The target was a response regulator transcription factor from Telluribacter, possibly just one domain of the protein, and the binder was a nanobody (VHH) of 119 residues.

Target sequence: MSVILVYEDDLHLQELLIQVVRKEFTVCIGKNPQQMQEEVNEVGPALILLDNMMEADVAREVLADYRAETPSPIPVVLFTAHANGASIAEYIGADDYIAKPFQLLELRRKLRELAKKGQ

Starting design: EVQLQESGGGLVQAGGSLRLSCAASGRSIRDLVMGWFRQAPGKEREFVAEIVAEVDFTYYADSVKGRFTISRDNAKNTVYLQMNSLKPEDTAVYYCAAKELFAAPYTYWGQGTQVTVSS

The starting design had no reliably modelled position on the target, so no contacts could be assigned to it. All structures and changes in binding described here were computed, and none was measured. Residues are numbered sequentially along each chain, without an antibody numbering scheme. Each edit was made to the baseline, meaning the best design up to that point.

## Trial 1: Val52Phe

The Val52Phe variant was predicted to bind about as tightly as the baseline. The edit swapped a small branched side chain in CDR2 for an aromatic ring, but the binder's position remained uncertain. Val52 stayed.

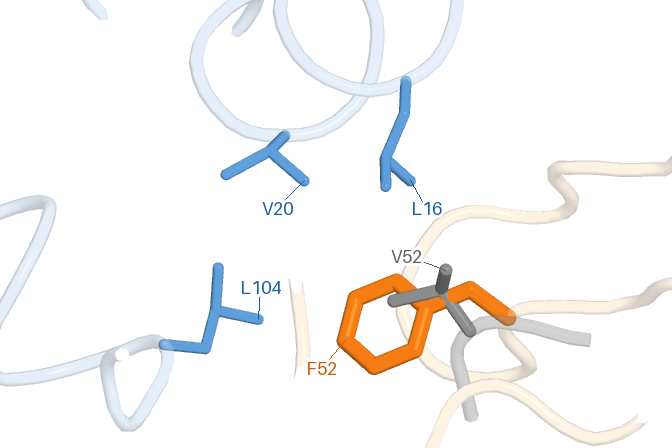
Val52Phe with target Leu16, Val20 and Leu104, showing the old side chain in gray, the new one in orange and target residues in blue. Each close-up shows one of several predicted models, with close polar atoms joined by dashes; the text follows the consensus of the predictions, so the two can differ.

## Trial 2: Val55Phe

In terms of predicted binding, Val55Phe was a step backward. This CDR2 position also gained hydrophobic bulk, but neither version had a dependable pose from which to read a cause. Val55 stayed.

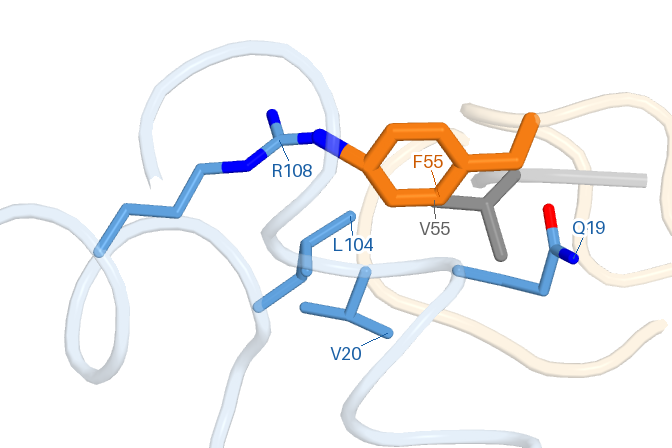
Val55Phe with target Gln19, Val20, Leu104 and Arg108.

## Trial 3: Glu54Trp

With Glu54Trp in the binder, predicted affinity fell. Trading a negative charge in CDR2 for the largest aromatic side chain left the placement unresolved, with no contacts to explain the loss. The edit was dropped.

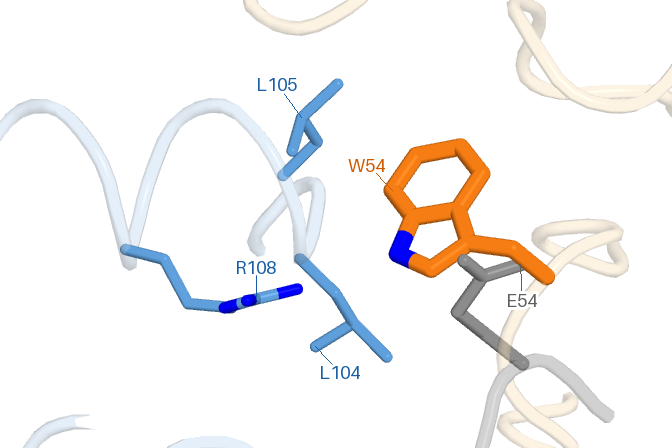
Glu54Trp with target Leu104, Leu105 and Arg108.

## Trial 4: Glu50Asn

The Glu50Asn mutant looked like a setback in the prediction. Asparagine made this CDR2 side chain shorter and neutral, and the binder still found no clear site. Glu50 was retained.

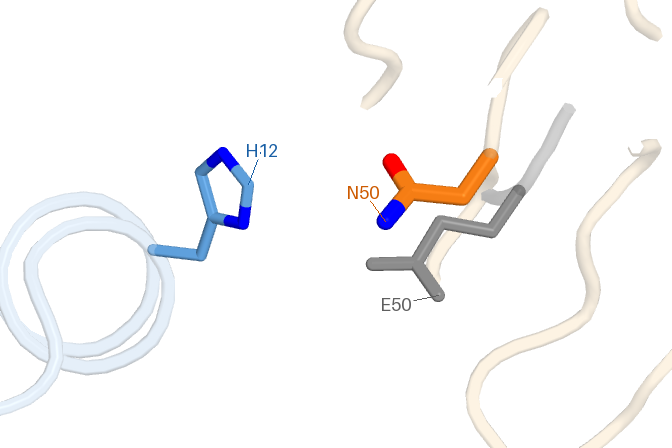
Glu50Asn with target His12.

## Trial 5: Glu50Tyr

The complex with the Glu50Tyr variant was modelled as weaker than the baseline's. A large aromatic replacement, like the small amide, gave no interpretable interface and was discarded.

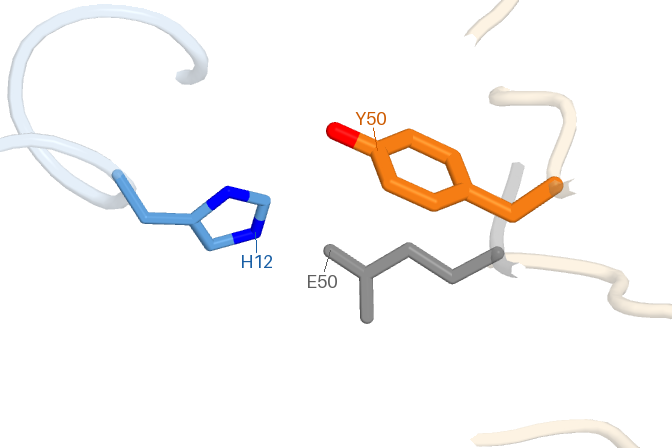
Glu50Tyr with target His12.

## Trial 6: Phe57His

For expected binding, Phe57His was a loss. It put a smaller, more polar ring into CDR2, but with both poses uncertain, the cause could not be traced. The starting design remained the baseline.

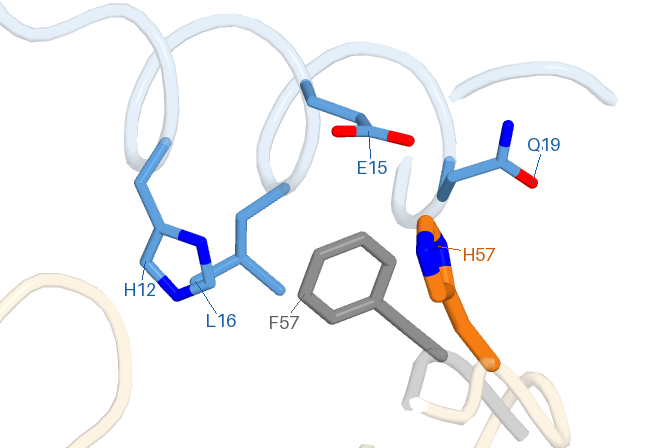
Phe57His with target His12, Glu15, Leu16 and Gln19.

## Trial 7: Glu54Gln

When Glu54Gln was introduced, predicted affinity rose sharply. The binder now took up a well-defined position, with Gln54 resting against target Leu104.

Glutamine has nearly the shape of glutamate without its charge, so it plausibly cost less to shield from water beside a leucine. Neutrality alone was evidently insufficient, since tryptophan had done worse here, and size or polarity probably mattered too. The edit was carried forward.

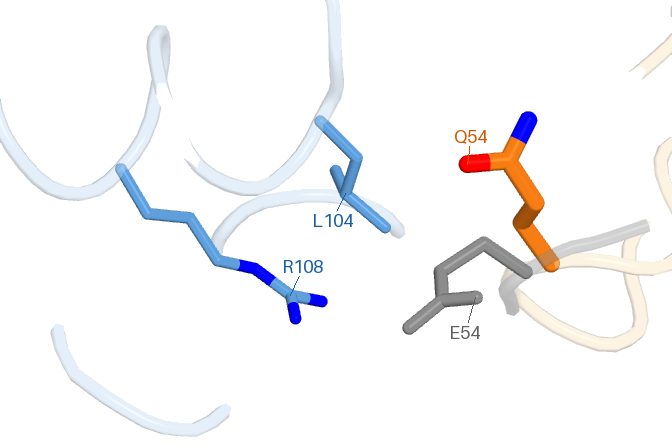
Glu54Gln with target Leu104 and Arg108.

## Trial 8: Phe102Pro

The Phe102Pro mutant came out of the calculation as an improvement. In CDR3, the binder's Phe102 had reached target Leu13, Leu16, Leu17, Val20, Phe79, Lys100 and Phe102. Proline covered a smaller patch, formed by target Leu16, Phe102 and Leu104.

Other residues adjusted. Binder Leu101 left target Leu16 for Pro101 and Gln103, and binder Tyr59 picked up target Leu11. Proline restricts the backbone, and it may have held the loop in a shape that seated its neighbours better. Pro102 joined Gln54 in the baseline.

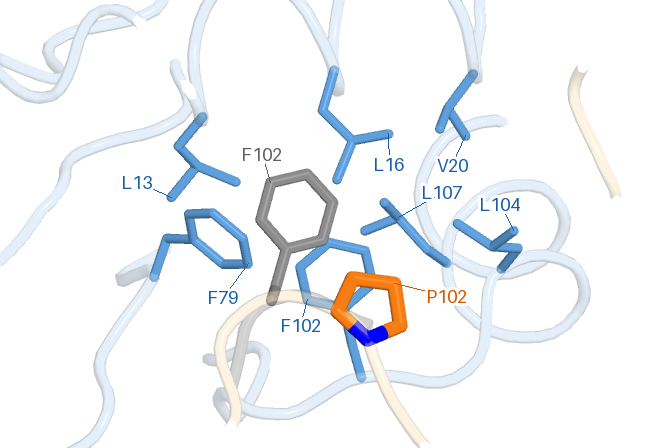
Phe102Pro with target Leu13, Leu16, Val20, Phe79, Phe102, Leu104 and Leu107.

## Trial 9: Phe57Tyr

The Phe57Tyr variant was predicted to bind far less tightly than the baseline. Binder Phe57 had lain along a target helix, touching His12, Glu15, Leu16 and Gln19. With tyrosine, the binder could no longer be placed reliably. The added hydroxyl may have lacked room or a hydrogen-bonding partner. Phe57 stayed.

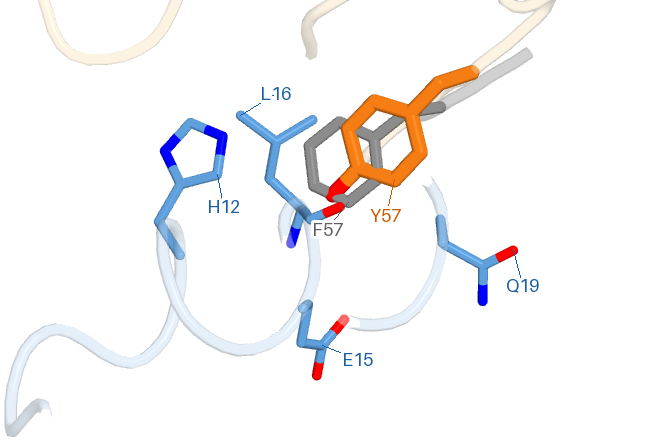
Phe57Tyr with target His12, Glu15, Leu16 and Gln19.

## Trial 10: Val52Ile

In terms of computed binding, Val52Ile was a step forward. Valine had only grazed target Leu16 and Leu104, whereas isoleucine sat firmly against Leu16. The extra carbon probably closed a small hydrophobic gap while preserving the branched shape. Ile52 entered the baseline alongside Gln54 and Pro102.

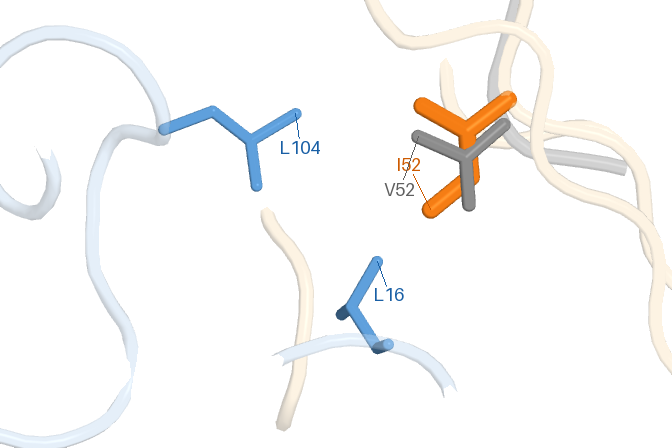
Val52Ile with target Leu16 and Leu104.

## Trial 11: Ile52Phe

Putting Ile52Phe into the binder lowered its predicted affinity. The ring leaned on target Leu104 in place of Leu16. Binder Asp56 lost its backbone hydrogen bond to target Gln19, and binder Pro102 came away from target Leu16 and Leu104.

The ring seemed too bulky for this spot, disturbing both loops. Its neutral showing in trial 1 had come in a design with no settled interface to disturb. Ile52 stayed.

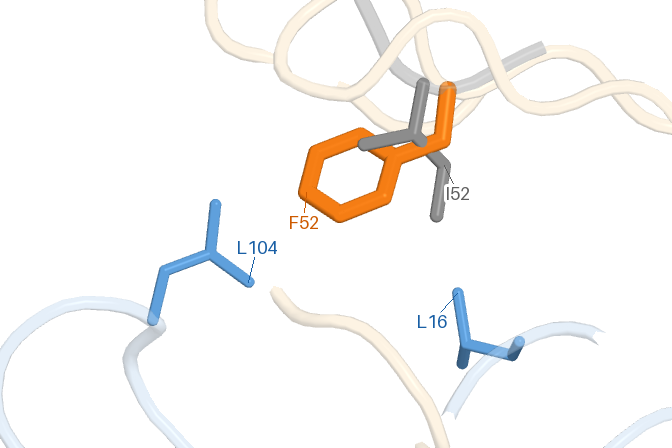
Ile52Phe with target Leu16 and Leu104.

## Trial 12: Ala103Gly

The Ala103Gly mutant looked like a wash in the model. This CDR3 alanine had nestled against target Lys100 and Phe102, while glycine merely brushed target Pro101. Meanwhile, binder Pro102 gained a backbone-to-backbone hydrogen bond with target Phe102, which may have offset the lost packing. Ala103 was kept.

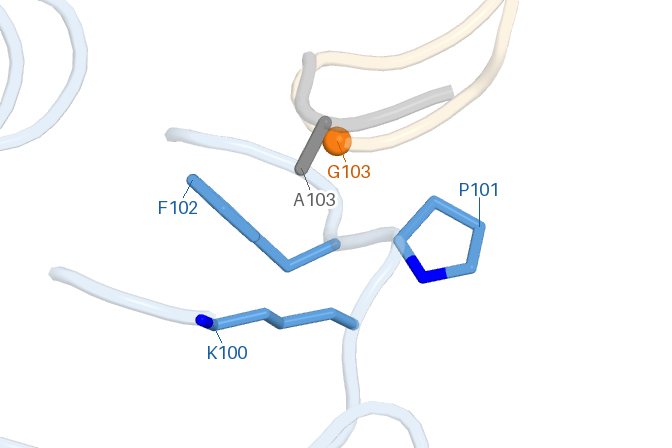
Ala103Gly with target Lys100, Pro101 and Phe102.

## Trial 13: Tyr59Leu

The complex with the Tyr59Leu variant was expected to be much weaker than the baseline's. Tyr59, in CDR2, had covered target Leu11, His12 and Glu15, and its replacement left the pose uncertain. Leucine is hydrophobic but probably lacked the reach and flat face to span this partly polar stretch of helix. The edit was rejected.

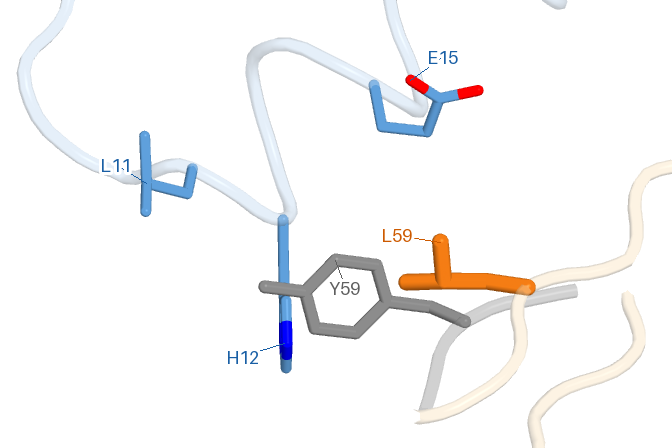
Tyr59Leu with target Leu11, His12 and Glu15.

## Trial 14: Glu50Tyr

For predicted binding, Glu50Tyr on the current baseline was a large step backward. This time there was a contact to examine: binder Glu50 had pressed against target His12 and formed a hydrogen bond with it. With tyrosine, no dependable pose remained. A bulky phenol presumably could not reproduce the carboxylate's geometry, and Glu50 stayed.

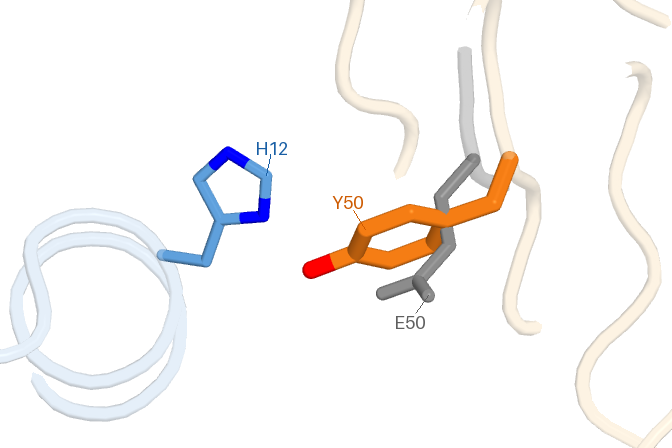
Glu50Tyr with target His12.

## Trial 15: Glu50Arg

With Glu50Arg in place, computed affinity dropped steeply. The well-defined pose disappeared, and the bond to target His12 with it. Arginine is longer and positively charged, and it donates hydrogen bonds where glutamate accepts them, which likely made it a poor partner here. It was not kept.

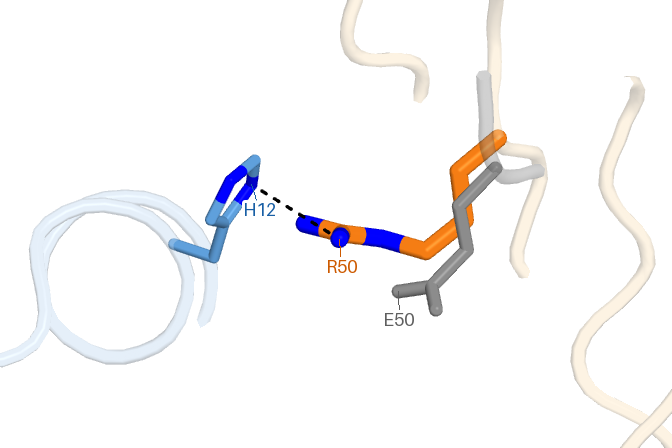
Glu50Arg with target His12.

## Trial 16: Pro102Asp

The Pro102Asp mutant looked like a major setback in the prediction. The binder's proline had sat among target Leu16, Phe102 and Leu104, while the aspartate variant had no clear placement. The edit both freed the backbone and brought a charge to a hydrophobic patch, and either could have hurt. Pro102 stayed.

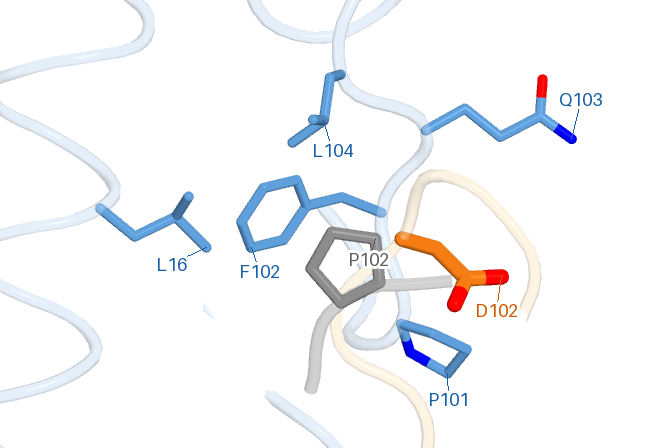
Pro102Asp with target Leu16, Pro101, Phe102, Gln103 and Leu104.

## Trial 17: Glu50Lys

The Glu50Lys variant was predicted to bind far more weakly than the baseline. Lysine cannot accept a hydrogen bond from target His12, and the pose again became uncertain. With asparagine, tyrosine and arginine also having lost ground, the position seemed to need glutamate's particular reach and acidic tip. Glu50 remained.

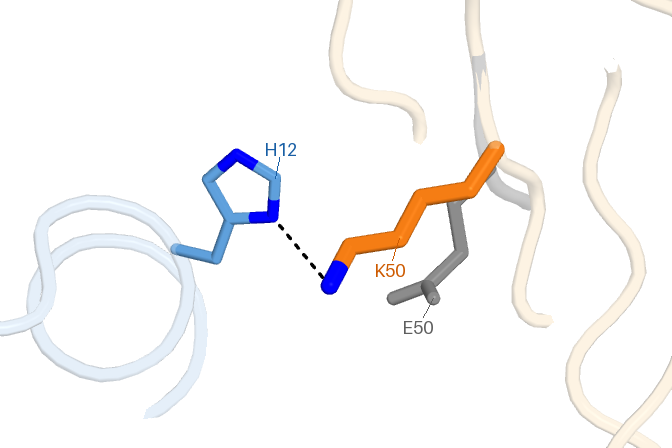
Glu50Lys with target His12.

## Trial 18: Phe57Leu

In terms of modelled binding, Phe57Leu was a large loss. The ring's contacts with target His12, Glu15, Leu16 and Gln19 gave way to an unresolved interface. Leucine kept the hydrophobic character without the flat shape. Together with the histidine and tyrosine results, this suggested a close fit to an unsubstituted phenyl ring, and Phe57 was retained.

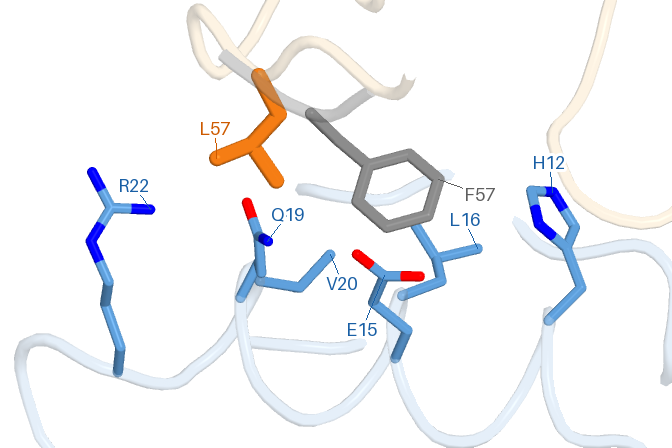
Phe57Leu with target His12, Glu15, Leu16, Gln19, Val20 and Arg22.

## Trial 19: Pro102Phe

When Pro102Phe restored the original residue, predicted affinity fell sharply. Proline's contacts with target Leu16, Phe102 and Leu104 were replaced by no reliable pose at all.

Phenylalanine had supported a defined complex in trial 7, and this variant differed from that design only in having Ile52. Since binder positions 52 and 102 both met target Leu16, the larger side chains may have crowded each other, though no contacts could confirm this. Pro102 stayed.

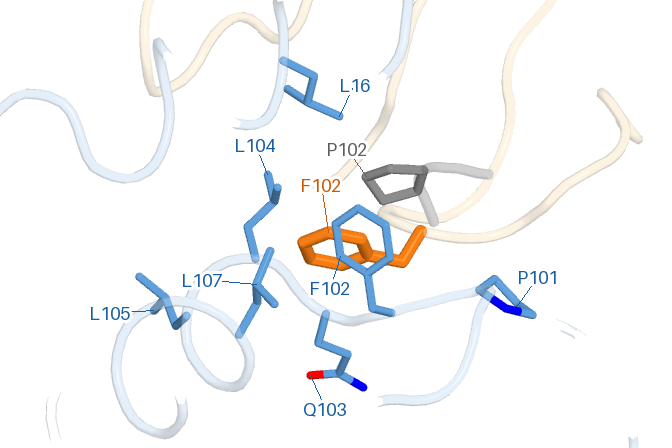
Pro102Phe, laid onto the earlier design's pose, with target Leu16, Pro101, Phe102, Gln103, Leu104, Leu105 and Leu107.

## The final design

The best design was the baseline established in trial 10, Val52Ile + Glu54Gln + Phe102Pro. It was predicted to bind far better than the starting design, through a confidently modelled interface.

Final sequence: EVQLQESGGGLVQAGGSLRLSCAASGRSIRDLVMGWFRQAPGKEREFVAEIIAQVDFTYYADSVKGRFTISRDNAKNTVYLQMNSLKPEDTAVYYCAAKELPAAPYTYWGQGTQVTVSS

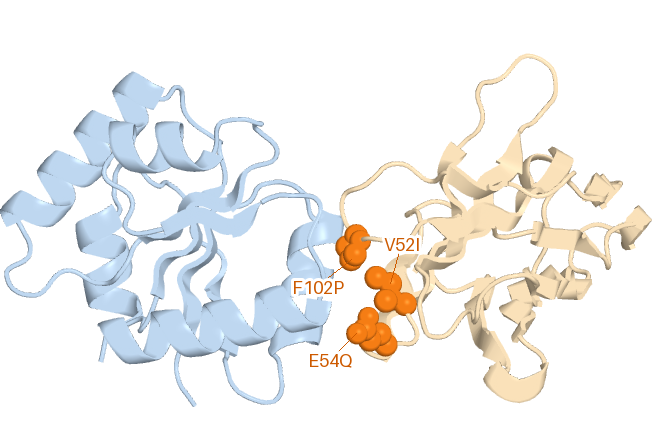
The whole final complex, with the target in pale blue, the binder in pale orange and the side chains that differ from the start as orange spheres.

## What the target wanted

The predictions favored a binder that covered the target helix from Leu11 to Val20 and the neighbouring stretch from Lys100 to Leu104.

CDR2 carried the helix side. It did best with glutamate at 50 to hydrogen-bond with target His12, a medium-sized branched isoleucine at 52 against target Leu16, and a neutral glutamine at 54 beside target Leu104. The flat rings of binder Phe57 and Tyr59 lay along the helix. Framework Phe47 also supported target His12, and the backbone of binder Val55 and Asp56 hydrogen-bonded to target Gln19.

In CDR3, the predictions favored a compact, rigid proline at 102 against target Leu16, Phe102 and Leu104. Binder Leu101, Ala103 and Ala104 lined the target's Lys100 to Gln103 loop, and position 103 tolerated glycine.

The predictions argued against extra aromatic bulk at 52, 54, 55 or 102, acidic residues at 54 or 102, every replacement tried at 50 and 57, and leucine at 59. A close match in shape and polarity appeared to matter more than a larger hydrophobic side chain.